# Reading the Interface of a Nucleotidyltransferase Minibinder

The target is a nucleotidyltransferase, or possibly one domain of it: MEDIIKEQLNRIEQEHGVKILYACESGSRAWGFPGTDSDYDVRFIYAAPVQHYLSIRDRRDVIELPVNEVLDVSGWDIRKALQLFLKSNPPLYEWLQSPICYKADPAFLKDMEYLMPVYFASRPGCHHYLNIALSTFENDLSGNEVKLKRYFYALRSILACLWIIENEVLPPMEFRLLRTLVGDQAWQNEVERLLEIKQSASEKTIVPVVPLLHAWLKDTIAFCKEKAAAIPSTQESIEPLDQLFKKYITSFS

The starting binder has 90 residues: MSRYELFKEIREEFFERFEEYIRENLDNPEKAEDLIGLVGLALESIDAEPPDLIAKRLLGGAKFFDPGAPEKREEFLELARQWEDKAEER

Folding the sequences together gives this model.
């Protein structure tokens, strides 16, 4: 599958006349809990020739392939990516730390990794993860039987939120690191049981609700909601990002 | 119409009505602008999210058109169902 993904990325560069600066896995495979039939969610960042940016013409800042049963490929123009980076967009910060990299310009990745701890802000990070956890908990985990993947969406998201609240840094992407926040052995045992099922199950697997995890999710979401509301807004300078933008659009032409 | 163009239109229409609703219904202007900013940030990346998360955001968004814009509410509900179907195919 990796060779097919790399071939698709090369085709995108040729067909769109762009350079892909970074491409990674962004789904359950990167989070560390894929099932037997998990999809590939490929996300990338690209630069267009400088002439595309020296124009009064409105231009698309997204390249996407049709979503199919196995593969979802979508990418952002570097200008959009850096604008979202300035705002601490959490999906972008996850992409840049993905354990599965399909393509990277080493200089670009190094530049971004240096800037990530400077630009990542707790407020947008917490609200992103809290909103996913709360929505998943209320809409998907309220029955007697639930989709297993929705448990992990809620668990990963609220653990990431809790990580930001307790440590004031970018949370890790991988579930195995996030789960270390919880010292309770009964909780860990229930999560481990669900992980064992997930590894041998399809993406559509349904399990009975787990009362211990449901109670923990409810309490932790409430805690994070209170704490996130108190986080102040911060702003960082656009100038280093603007210089980085100019660097990568001019080195391409 | 591409997926990108469709979601750009939906984000613009949804966000305009969300801004109006929040500014009219929150007493604290600073909190109103903070909330608008946080939701706007999420909507700027919705096109890169997995299909089942897209469906949930569209379903949540439909609530902002009720009862004032029933045609837009039904459009969002229909899109949410289409994206849920895509998620079930995967």
């Amino acid at each position: 599958m990796e060779d097919i993904i790399k071939e698709q990325l090369n085709r995108i560069e040729q067909e769109h006349g762009v350079k892909i600066l970074y491409a990674c896995e962004s789904g359950s495979r990167a989070w560390g809990f894929p099932g037997t039939d998990s999809d590939y969610d490929v996300r990338f960042i690209y630069a267009a020739p400088v002439q595309h940016y020296l124009s009064i013409r409105d231009r698309r800042d997204v390249i996407e392939l049709p979503v199919n049963e196995v593969l979802d490929v979508s990418g952002w123009d570097i200008r959009k990516a850096l604008q979202l980076f300035l705002k601490s967009n959490p999906p972008l910060y996850e992409w840049l730390q993905s354990p599965i990299c399909y393509k990277a310009d080493p200089a670009f990745l190094k530049d971004m990794e240096y800037l990530m701890p400077v630009y990542f802000a707790s407020r947008p990070g917490c609200h992103h993860y809290l909103n996913i956890a709360l929505s998943t908990f209320e809409n998907d985990l309220s029955g007697n039987e639930v989709k297993l993947k929705r448990y992990f969406y809620a668990l990963r998201s609220i653990l990431a939120c809790l990580w930001i609240i307790e440590n004031e840094v970018l949370p890790p992407m991988e579930f195995r690191l996030l789960r270390t926040l919880v010292g309770d052995q009964a909780w860990q045992n229930e999560v481990e049981r669900l992980l064992e099922i997930k590894q041998s199950a399809s993406e559509k697997t349904i399990v009975p609700v787990v009362p211990l995890l449901h109670a923990w999710l409810k309490d932790t979401i409430a805690f994070c909601k209170e704490k996130a509301a108190a986080i102040p807004s911060t702003q960082e300078s656009i100038e280093p990002l603007d210089q980085l933008f100019k660097k990568y659009i001019t080195s391409f032409s | 119409m591409s997926r990108y163009e469709l979601f750009k239109e939906i984000r613009e229409e949804f966000f305009e009505r969300f801004e109006e609703y929040i500014r009219e219904n929150l007493d604290n202007p600073e909190k109103a602008e903070d909330l608008i900013g946080l939701v706007g940030l999420a909507l700027e990346s919705i096109d890169a999210e997995p299909p089942d998360l897209i469906a949930k955001r569209l379903l949540g968004g439909a609530k902002f058109f009720d009862p004032g814009a029933p045609e837009k509410r039904e459009e969002f509900l229909e899109l949410a169902r289409q994206w849920e179907d895509k998620a079930e195919e995967r």

At the site, binder helix 1 meets target R60, V62 and E64, while helix 2 lies along target K80, K87 and N89. The following loop rests against target W76 and W95, and helix 3 reaches target K149, R150 and Y153.

All structures and binding outcomes here are computed, not measured. Each design is compared with the incumbent, the best so far.

## D34E

Problem: Is D34E, in helix 2, likely to gain or lose affinity?

Solution: It is predicted to lose affinity. Binder D34 only grazes target R123 and S233, yet with glutamate the binder cannot be placed reliably. Such faint contacts do not explain the loss.

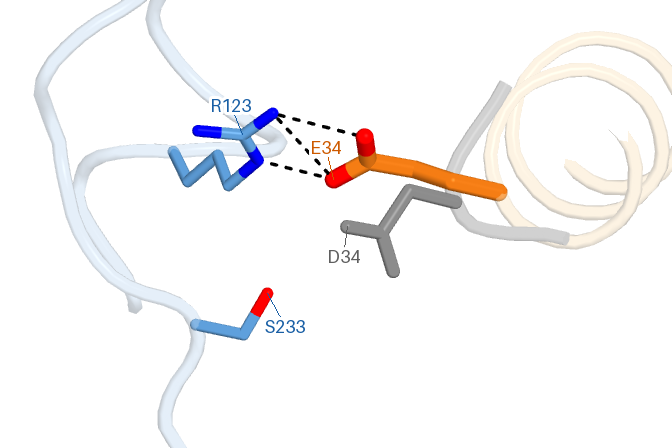
D34E is shown with the old side chain gray, the new one orange, and target R123 and S233 blue. In every panel, a dashed line is a polar contact in that particular model; the description keeps to bonds found in a majority of the models.

## L59A

Problem: Would dropping L59A, in helix 3, mean missing a better binder?

Solution: Yes, predicted binding is far better, and this design becomes the incumbent. Binder L59 has no consistent target contact, and A59 merely brushes target S135. Elsewhere, binder E30 gains a salt bridge to target R123, while binder E88 and R90 each lose one. The smaller side chain may let the binder settle differently.

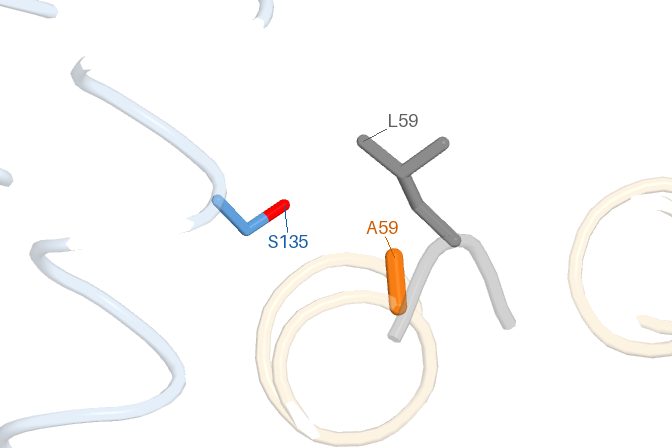
L59A is shown near target S135, with the old binder overlaid on the new pose.

## R57D

Problem: Would R57D, in helix 3, loosen the binder's grip?

Solution: Yes, the modelled grip loosens. Binder R57 lies against target P91, H128 and I132. Aspartate hydrogen-bonds to target H128 and N131 but gives up that packing, which may cost more than it gains in this background.

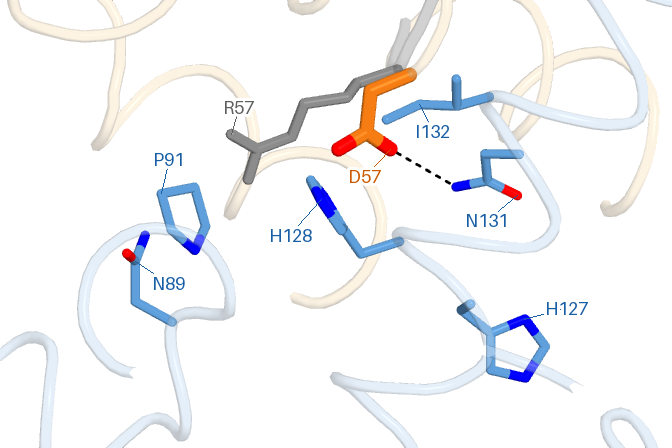
R57D is shown among target P91, H128, N131 and I132.

## A48G

Problem: Would the loop substitution A48G be preferred over the incumbent?

Solution: No, the incumbent is predicted to bind far better. Glycine keeps the backbone hydrogen bond to target R43 but lacks the methyl group that rests on target W76 and W95. Lost nonpolar contact, and perhaps a floppier loop, could account for the drop.

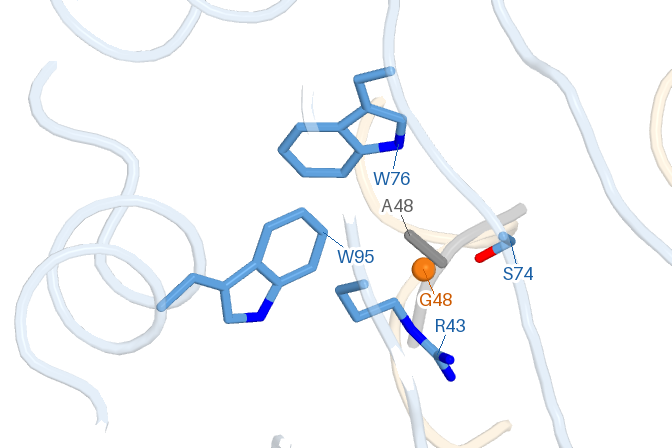
A48G is shown beside target R43, W76 and W95.

## D47V

Problem: Would you expect D47V, in the same loop, to help engagement?

Solution: No, it is expected to hinder engagement severely. Binder D47 hydrogen-bonds to target W76 and forms a salt bridge with target K80. Valine touches target V62 and W76 and keeps the backbone bond to target S74, but nonpolar contact apparently cannot replace the carboxylate's bonds.

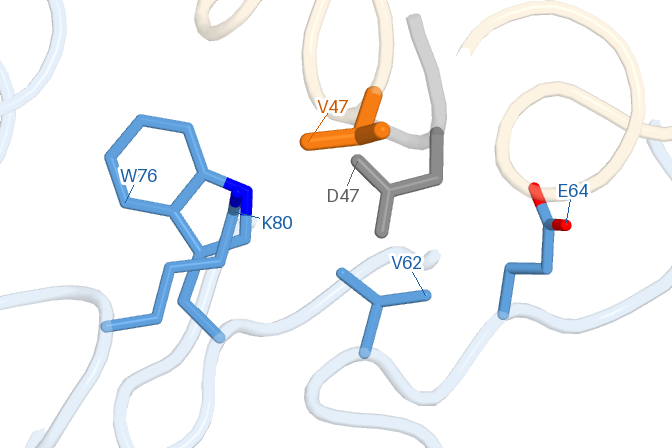
D47V is shown with target V62, W76 and K80.

## R57E

Problem: Does R57E, in helix 3, strengthen or weaken the complex?

Solution: It greatly weakens the modelled complex. Glutamate retains contact with target H128 and I132 but loses arginine's contacts with target P91 and N131. Aspartate has the same charge and costs less, so side-chain geometry probably matters.

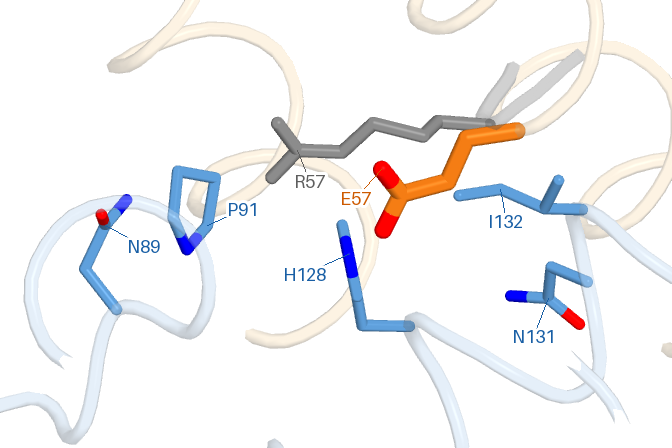
R57E is shown among target P91, H128, N131 and I132.

## S45N

Problem: Is S45N, in helix 2, likely to raise or lower affinity?

Solution: Predicted affinity rises, and S45N joins L59A in the incumbent. Binder S45 only skims target W76 and N89, whereas asparagine hydrogen-bonds to N89. Its longer polar side chain plausibly spans the gap better, although contacts also shift elsewhere.

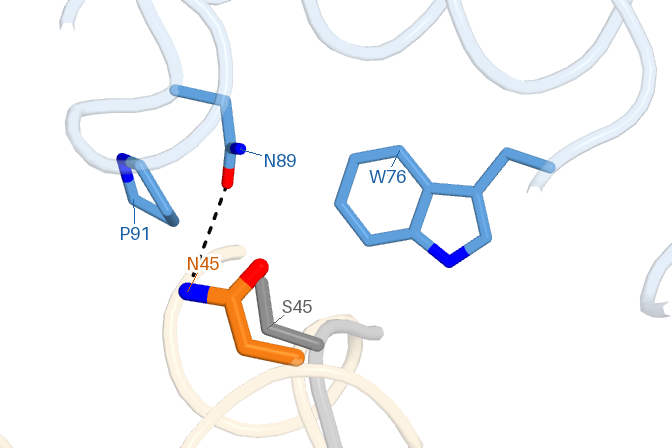
S45N is shown beside target W76, N89 and P91.

## K63Y

Problem: If we leave out K63Y, in helix 3, do we miss a better binder?

Solution: No, predicted binding is about the same, so the incumbent stays. Binder K63 hydrogen-bonds to target H127 and N131 and touches target L130 and L134. Tyrosine loses those bonds and lies against target L134 and E138, apparently an even trade.

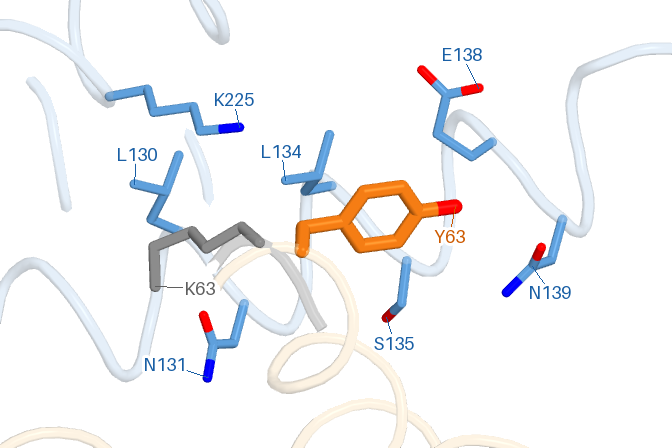
K63Y is shown with target L130, N131, L134 and E138.

## D52I

Problem: If D52I were made in helix 3, would the binder lose grip?

Solution: Yes, the predicted grip loosens sharply. Binder D52 forms salt bridges with target K149 and R150 and a hydrogen bond with target Y153. With isoleucine, no dependable binding arrangement emerges. A branched hydrocarbon probably suits this polar patch poorly.

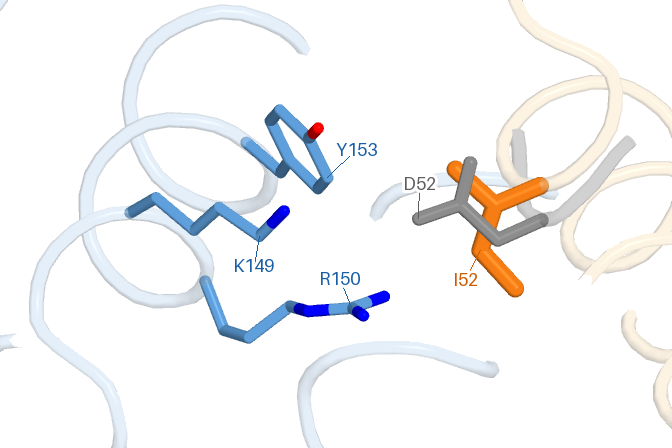
D52I is shown near target K149, R150 and Y153.

## Y4Q

Problem: Would Y4Q, in helix 1, be favored over the incumbent?

Solution: No, the incumbent has better computed binding. Binder Y4 lies across target R60 and V62 and hydrogen-bonds to target D61. Glutamine touches target V62 and E64 without that bond, suggesting that tyrosine's broad ring and hydroxyl are useful here.

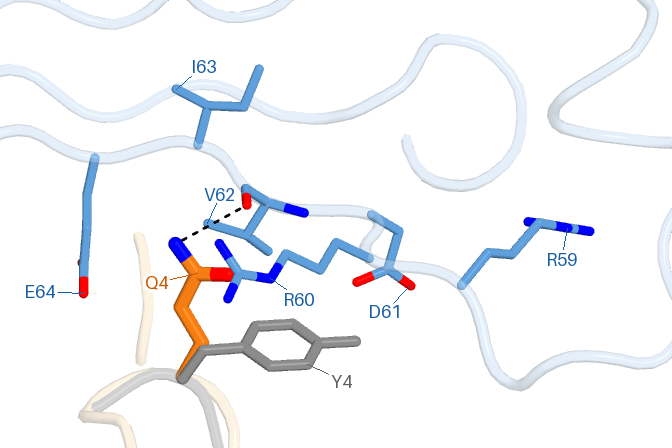
Y4Q is shown along target R60, D61, V62 and E64.

## R57D with S45N

Problem: Should R57D help engagement when the incumbent also carries S45N?

Solution: Yes, it is predicted to help, and it is carried forward. Here binder R57 only touches target I132 and makes a backbone hydrogen bond with target N131. Aspartate keeps both, adds hydrogen bonds to target H128 and N131, and nestles against H128. Only S45N distinguishes this design from the earlier R57D design, so asparagine may alter how helix 3 sits.

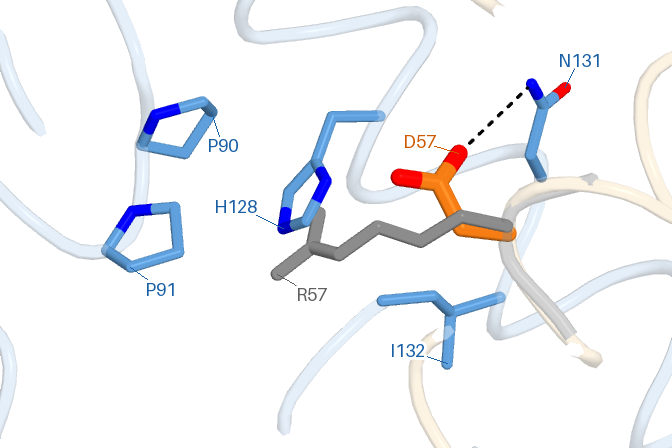
R57D is shown with target H128, N131 and I132.

## L41Y

Problem: Does L41Y, in helix 2, make the complex stronger or weaker?

Solution: The predicted complex is far weaker. Binder L41 fits against target K87 and N89, but tyrosine finds no lasting contact, and binder N45 and D52 lose contacts too. The ring may be too bulky for this spot.

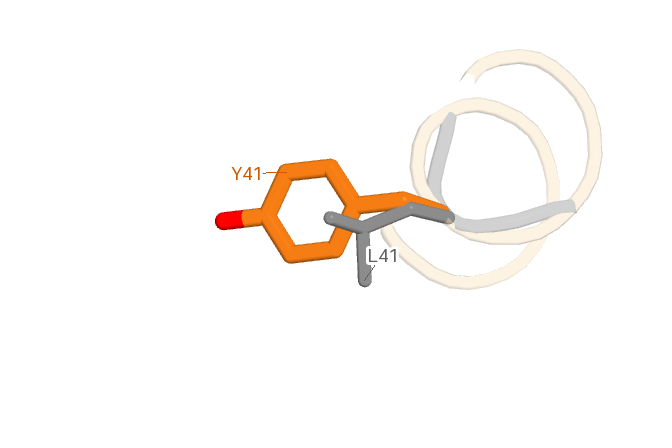
L41Y is shown with the old binder overlaid on the new pose and no target residue close enough to draw.

## K56A

Problem: Is K56A, in helix 3, likely to gain or lose affinity?

Solution: Probably neither; predicted affinity holds, and the incumbent stays. Alanine keeps contact with target I132 but loses target S135, T136 and the salt bridge to D140. It also removes a positive charge near target R150, which may offset those losses.

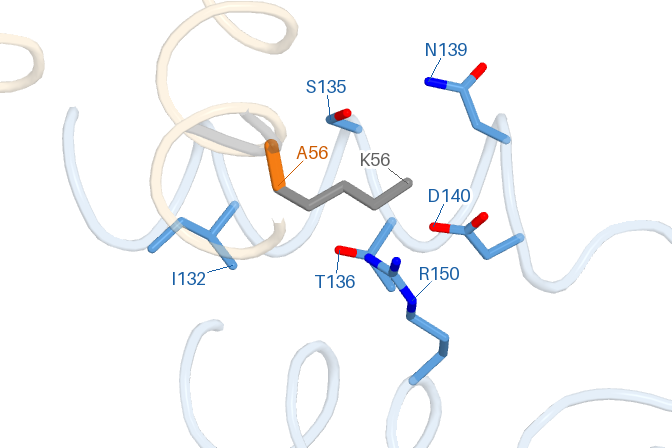
K56A is shown among target I132, S135, T136, D140 and R150.

## D52N

Problem: Would skipping D52N, in helix 3, mean overlooking a better binder?

Solution: No, computed binding is about the same, so binder D52 stays. Asparagine loses the salt bridges and only lightly touches target K149, R150 and Y153, while binder K56 gains contact with the latter two. Set beside D52I, this suggests that polarity or shape matters more than charge.

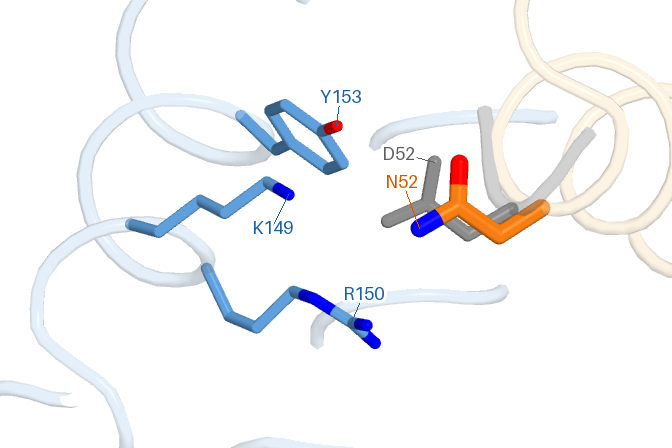
D52N is shown beside target K149, R150 and Y153.

## G60Y

Problem: Would G60Y, in helix 3, loosen the binder's hold?

Solution: Yes, the predicted hold is far looser. Binder G60 sits just within reach of target N131, L134 and S135, and tyrosine leaves the binder's placement uncertain. There is probably no room for a ring so near the target helix.

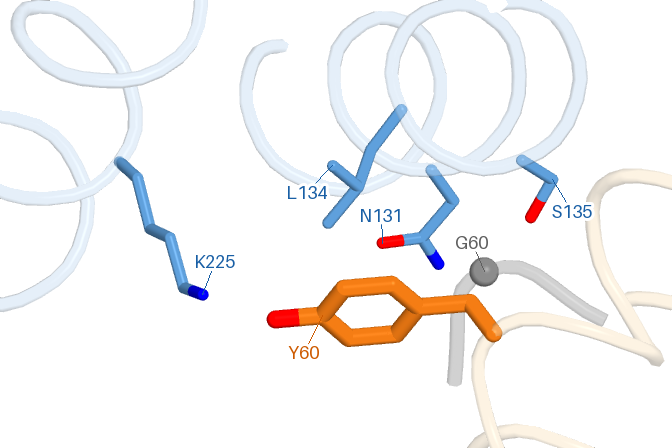
G60Y is shown near target N131, L134 and S135.

## What the target wants

The best design carries S45N, R57D and L59A and is predicted to bind far better than the start: MSRYELFKEIREEFFERFEEYIRENLDNPEKAEDLIGLVGLALENIDAEPPDLIAKDLAGGAKFFDPGAPEKREEFLELARQWEDKAEER

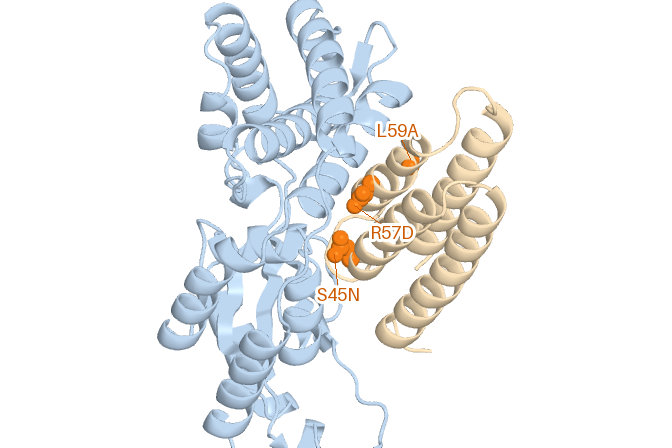
The final complex shows the target pale blue, the binder pale orange, and the side chains from S45N, R57D and L59A as orange spheres.

The predictions favor a binder loop with aspartate at 47 and alanine at 48, supplying a hydrogen bond and a methyl group to the surface around target W76. They also favor tyrosine at binder position 4, leucine at 41 and asparagine at 45. In helix 3, they prefer a compact polar residue at 52, small residues at 59 and 60, and aspartate at 57 provided binder N45 is present.

Binder positions 56 and 63 tolerate the substitutions tried. The predictions argue against aromatic bulk at 41 or 60, branched hydrocarbons at 47 or 52, glycine at 48, glutamine at 4, and glutamate at 34 or 57.